Changes to a nanobody against a Lactobacillales bacteriocin immunity protein

A tyrosine on one of the helices of this bacteriocin immunity protein is the landmark of the site, with aliphatic side chains around it and acidic ones nearby. The binder is a 125-residue nanobody. Every structure here is modelled, and each stated effect on binding comes from a calculation on the interface, not from an experiment.

Target: MANQSKEYVHNLYNSISHSDLTNVEDLKEVLLNVYSTLDDPQENVSLINRLVNYIYLTAITEKIKFNEEQQNLISKLNDIG

Starting nanobody: QVQLVESGGGSVQAGGSLRLSCAASGNTSSINAMGWFRQGPGKEREGVASILLIVDAKYYTDSVKGRFTISQDNAKNTIYLQMNSLKPEDTAMYFCAGRPSLRLRRLRVSEFEYWGRGTQVTVSS

Predicted complex (target, then binder):
Amino acid sequence: MANQSKEYVHNLYNSISHSDLTNVEDLKEVLLNVYSTLDDPQENVSLINRLVNYIYLTAITEKIKFNEEQQNLISKLNDIG
Amino acid sequence: QVQLVESGGGSVQAGGSLRLSCAASGNTSSINAMGWFRQGPGKEREGVASILLIVDAKYYTDSVKGRFTISQDNAKNTIYLQMNSLKPEDTAMYFCAGRPSLRLRRLRVSEFEYWGRGTQVTVSS
């Protein structure tokens, strides 16, 4: 369960990177920053919760429309938090 | 109605350490990122470090990586800058800054709306 959060963050970064989304530069940098922080799974639940909040807020302000794969990854992160 | 107040500046010998603090007060719920900037004599104000508060994402200018650490205490609405291995070229007035936007332009002066009055750091050789 906690080990999966690092995998989901990594997969989300890759999915966004291989898509044609615009205005995602800040989001991608945040995902990399969080990924490097998730080395200790016991400390991460609160961070994942806040990351999901950041993702939803950023999507509204930058008008990002995630595809089905990306929405599923965000949903799995939300279930952890 | 946001107020930022820096503290912890002073004089130190090269190789020494200082810890700066910046306490935010007023409408602090409007602040999404905070950072440290500095201005040396005759130089432009430059970004040193910033932090996106909600996710604790941290960014540093290249000249301070490995020596300086930005951190936050969310309960106190305060950020810190731990400055280690100080060099004479780190001598500057250090300013705390904050911005309401979630947009991450990390270290650009133009992206920060709120500013403290600054605290002087002097590093002698």

Numbering is sequential along each chain, not by an antibody scheme. At the start, the nanobody's CDR2 lies against target Y54, V30, N33, R50 and L51, while CDR3 reaches target L57, D26, E29 and E62. Each mutant is made from, and compared with, the baseline, meaning the best design so far. All changes are in the nanobody.

Mutant 1. K58Y and Y59E, in CDR2, are together predicted to destabilize the complex. In the baseline, K58 makes a backbone hydrogen bond to target N33, and Y59 only grazes target E29, V30 and N33. The mutant has no reliable pose. A glutamate near E29 could be repelled, but the two changes cannot be separated here.

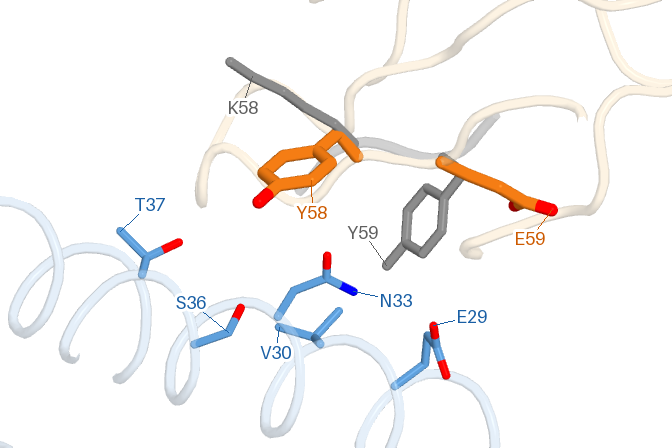
K58Y and Y59E near target E29, V30 and N33, with old side chains in gray, new ones in orange and target residues in blue. Only one of the repeated predictions is pictured each time, with dashes for its possible hydrogen bonds; the text follows the consensus of the predictions, so the two can differ.

Mutant 2. With L52R in CDR2, predicted affinity falls. The leucine rests against target Y54, and the model cannot place the arginine mutant with confidence. A long, charged side chain is probably a poor substitute at this nonpolar contact.

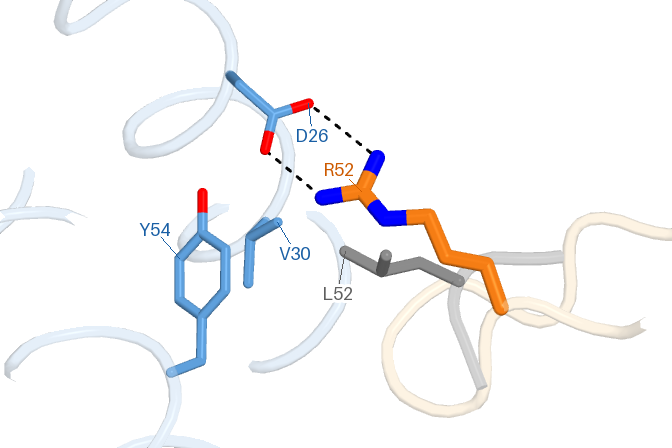
L52R with target D26, V30 and Y54.

Mutant 3. V55I, also in CDR2, scores below the baseline. The valine nestles among target V30, R50, L51 and Y54. Isoleucine adds just one methylene, yet the pose becomes uncertain, which suggests little spare room.

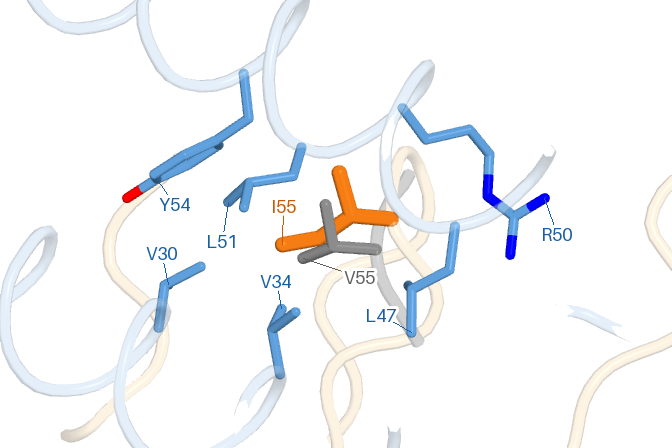
V55I among target V30, R50, L51 and Y54.

Mutant 4. I54L with Y59L leaves predicted affinity about level, and neither is kept. Like isoleucine, leucine at nanobody position 54 hydrogen-bonds through its backbone to target R50 and leans on target Y54; it also packs against R50. L59 only brushes target E29, and nanobody V55 loses its contact with target L51. Small gains and losses may cancel.

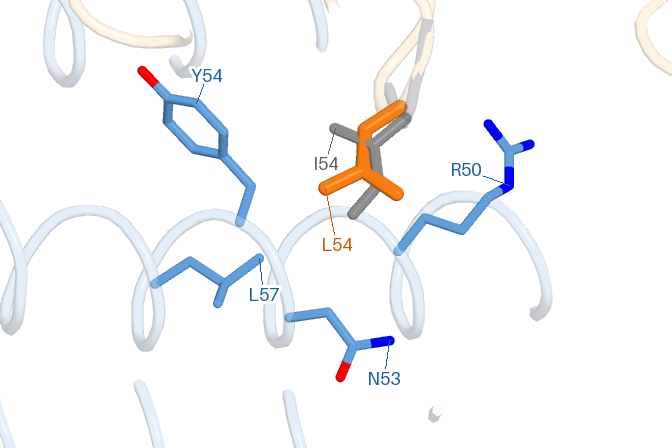
I54L beside target R50, N53, Y54 and L57.

Mutant 5. A57S in CDR2 and R103N in CDR3 are predicted to destabilize the complex greatly. Nanobody A57 sits against target N33, and R103 forms a salt bridge with target E62. No dependable pose emerges. Asparagine cannot supply that salt bridge, though this pair alone does not show which change costs more.

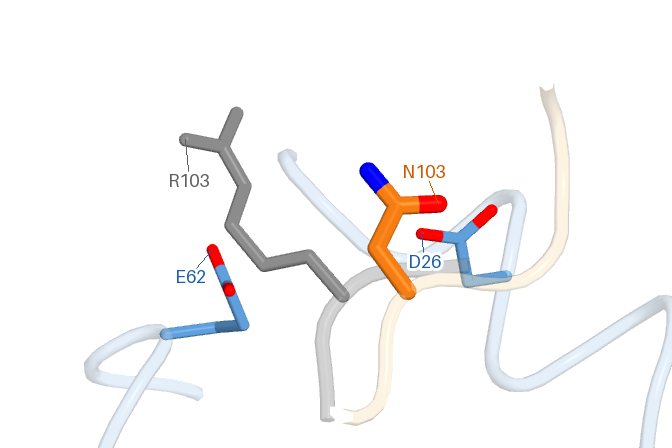
R103N with target D26 and E62.

Mutant 6. L52W scores far below the baseline. Tryptophan keeps the position hydrophobic, but the leucine's contact with target Y54 gives way to an uncertain pose. Taken with L52R, this suggests that shape matters here as well as polarity.

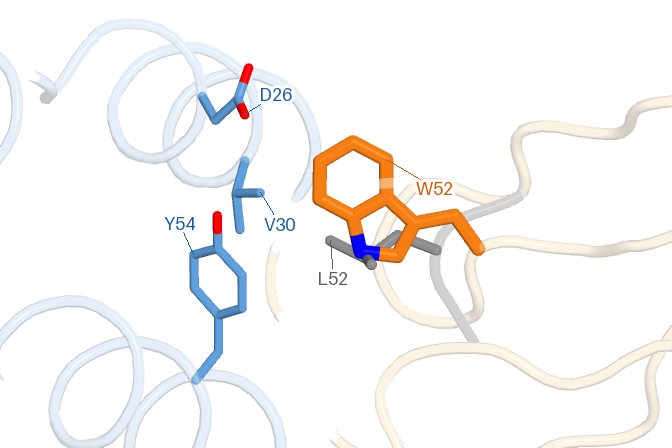
L52W with target D26, V30 and Y54.

Mutant 7. L102G, in CDR3, lowers predicted affinity. The leucine lies against target L57, and the glycine mutant has no settled pose. Removing the side chain probably costs hydrophobic contact and may also loosen the loop.

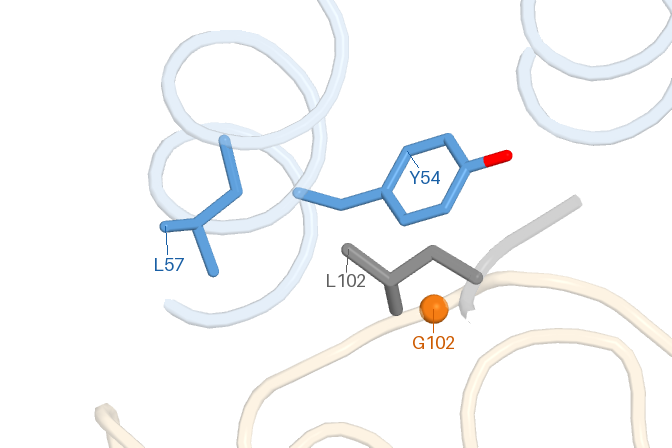
L102G near target Y54 and L57.

Mutant 8. The pair L52A and I54D is predicted to destabilize the complex. Both original side chains rest on target Y54, and I54 also has its backbone bond to target R50. Aspartate might in principle pair with R50, but no trustworthy pose results. The likely cost is lost nonpolar cover on the tyrosine, with each change's share unknown.

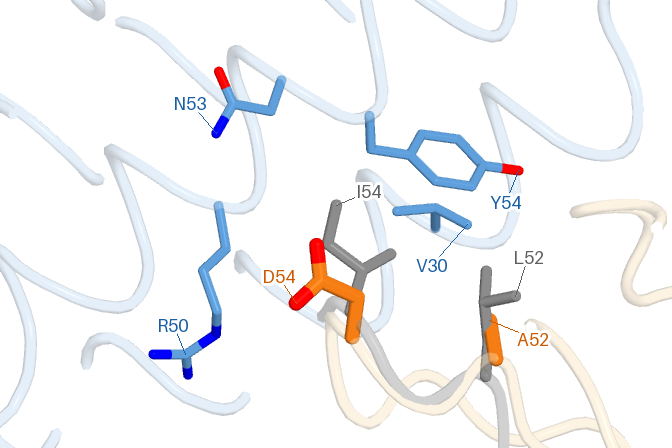
L52A and I54D with target V30, R50, N53 and Y54.

Mutant 9. With L104K in CDR3, predicted affinity falls sharply. L104 packs against target D26 and bonds to it through the backbone. Lysine might seem suited to such acidic surroundings, yet the mutant cannot be placed reliably. The position may need nonpolar packing more than charge.

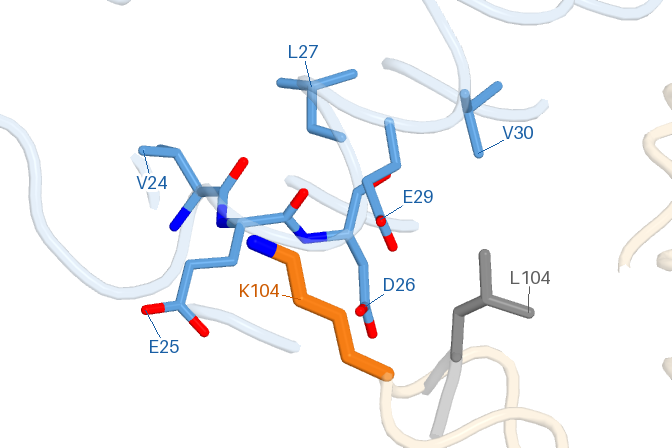
L104K, laid onto the earlier design's pose, with target D26, E29 and V30.

Mutant 10. A57S alone scores below the baseline. The alanine's methyl group touches target N33; adding a hydroxyl leaves the pose in doubt, perhaps because it crowds the contact or finds no partner. The loss is smaller than in mutant 5, implying that R103N adds a cost of its own there.

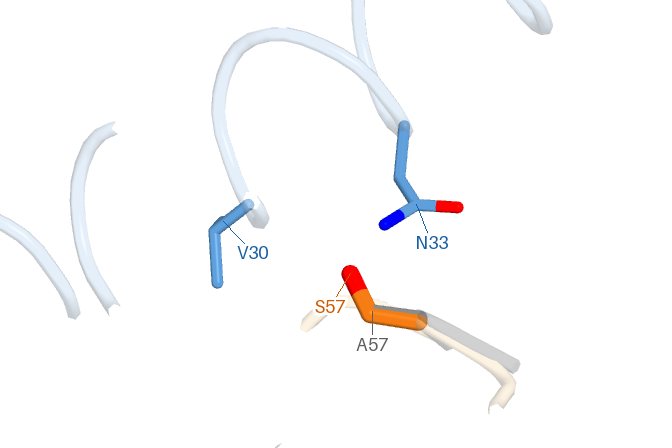
A57S near target V30 and N33.

Mutant 11. L104N is predicted to destabilize the complex. Asparagine is close to leucine in size but polar, and the contact with target D26 gives way to an unreliable pose. As with lysine, lost hydrophobic character is a plausible cause.

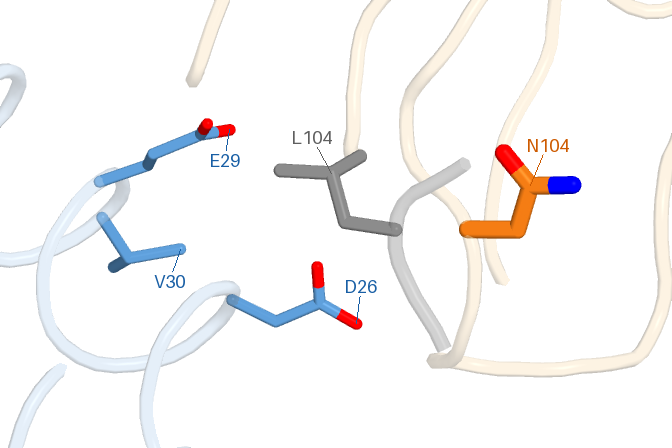
L104N with target D26, E29 and V30.

Mutant 12. With D56G in CDR2 and R105P in CDR3, predicted affinity rises, and this mutant becomes the baseline. D56 only skims target N33, while R105, G56 and P105 make no lasting contact with the target. However, nanobody L104 now also packs against target E29 and V30. Proline may steady CDR3, or glycine may ease the CDR2 turn while removing a negative charge; neither is tested alone.

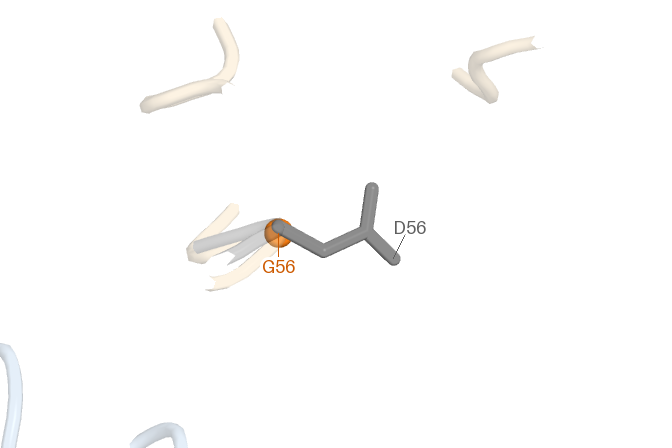
D56G, with no target residue close enough to be drawn.

Mutant 13. L104W scores about even with the baseline and is not kept. Tryptophan still lies against target E29 and V30 but loses both the packing and the backbone bond to target D26. Meanwhile, nanobody R103 gains a salt bridge to D26, and V55 reaches target L47. The large ring appears to trade one set of contacts for another.

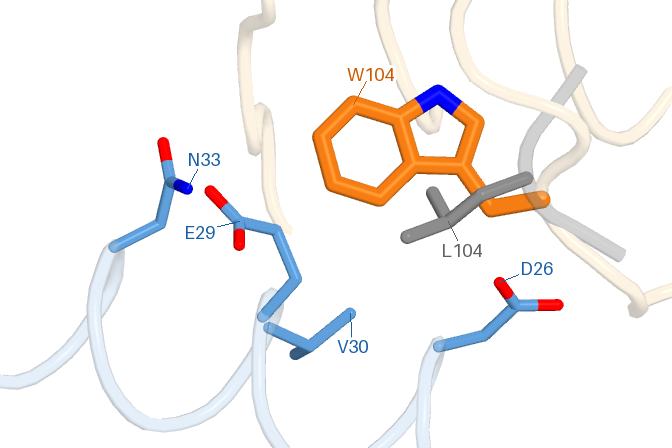
L104W with target D26, E29, V30 and N33.

Mutant 14. L104F is predicted to stabilize the complex greatly and joins the baseline. Phenylalanine keeps the backbone bond to target D26 and the packing on D26 and E29, though it gives up V30. Nanobody R103 again gains the salt bridge to D26. The smaller ring seems to allow that bridge without sacrificing the backbone bond, a combination neither leucine nor tryptophan shows.

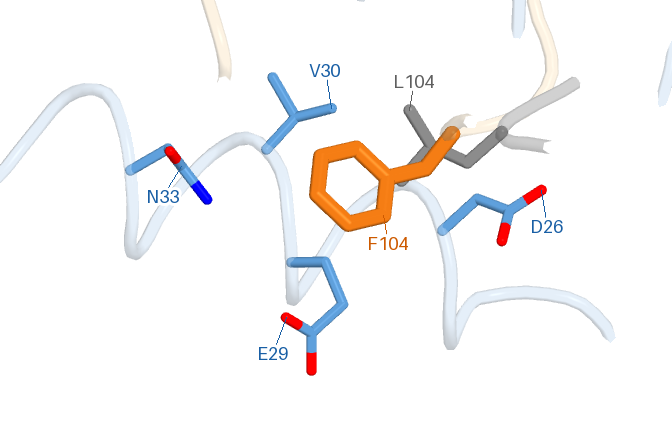
L104F with target D26, E29, V30 and N33.

Mutant 15. K58Y alone makes little difference to predicted affinity and is dropped. The hydrogen bond to target N33 survives, as suits a bond made by the backbone. This points toward Y59E as the liability in mutant 1, although the baseline has since changed.

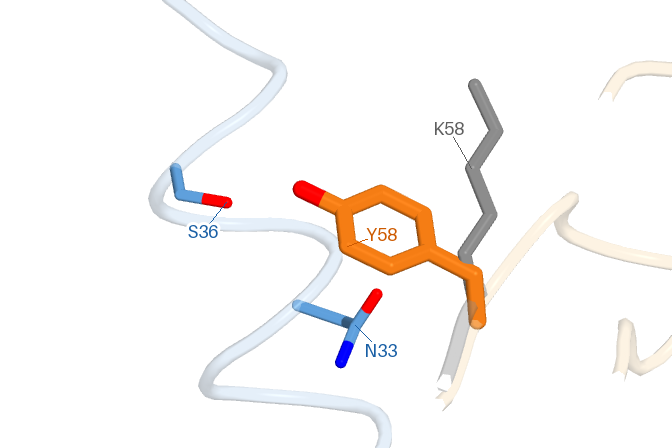
K58Y near target N33 and S36.

Mutant 16. L52V scores far below the baseline. Valine still touches target Y54, and nanobody L102 even gains packing and a backbone bond to that tyrosine, so the contacts do not explain the loss. With arginine, tryptophan and valine all scoring lower, leucine's particular shape seems to matter.

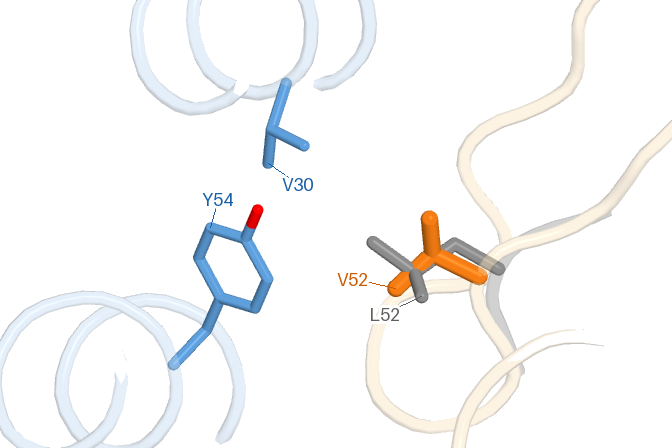
L52V with target V30 and Y54.

Mutant 17. R99K, in CDR3, raises predicted affinity and is kept. Neither side chain holds a contact with the target, but nanobody R106 gains a hydrogen bond to the backbone of target E25. The effect is presumably indirect, through a small shift of the loop.

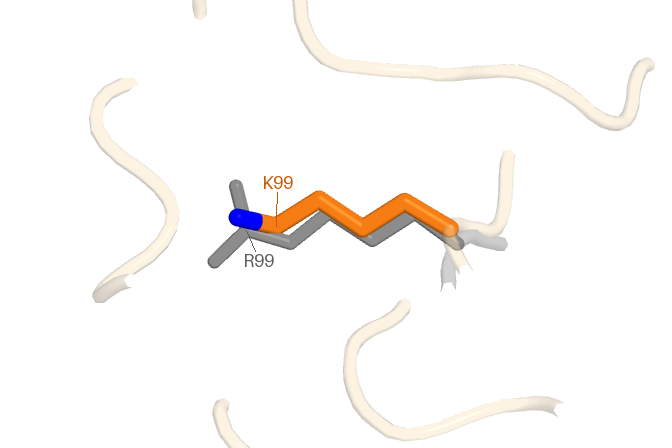
R99K, with no target residue near enough to be drawn.

Mutant 17 is the best design overall, carrying D56G, R99K, L104F and R105P. It scores far above the start, and its interface is predicted with confidence. In this model, nanobody R103 and R106 both form salt bridges with target D26, replacing their original partners E62 and E29, and L102 packs on target Y54 as well as L57.

Final nanobody: QVQLVESGGGSVQAGGSLRLSCAASGNTSSINAMGWFRQGPGKEREGVASILLIVGAKYYTDSVKGRFTISQDNAKNTIYLQMNSLKPEDTAMYFCAGKPSLRFPRLRVSEFEYWGRGTQVTVSS

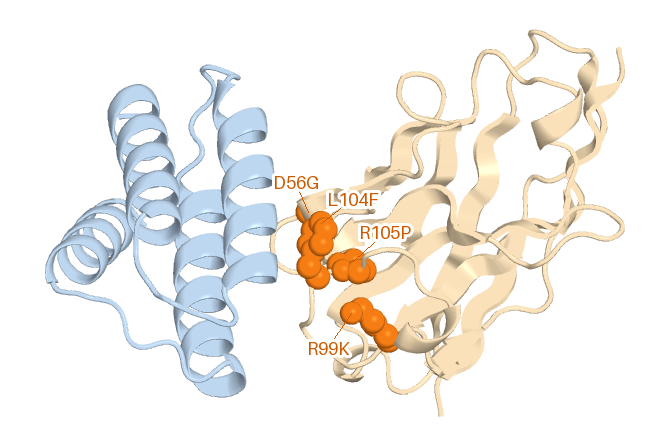
The whole final complex, with the target in pale blue, the nanobody in pale orange and side chains that differ from the start as orange spheres.

For this target, the predictions favor closely fitted aliphatic side chains on and around its Y54: leucine at nanobody positions 52 and 102, valine at 55, and isoleucine or possibly leucine at 54. Beside target N33, they favor alanine at 57, while 58 bonds through its backbone and accepts lysine or tyrosine. At the acidic patch around target D26, they favor phenylalanine at 104, flanked by arginines at 103 and 106, though 106 is never varied. Away from direct contact, they favor lysine at 99, and glycine at 56 paired with proline at 105. They argue against resizing 52, enlarging 55, stripping 102, putting polar side chains at 57 or 104 and, less certainly, placing acids at 54 or 59.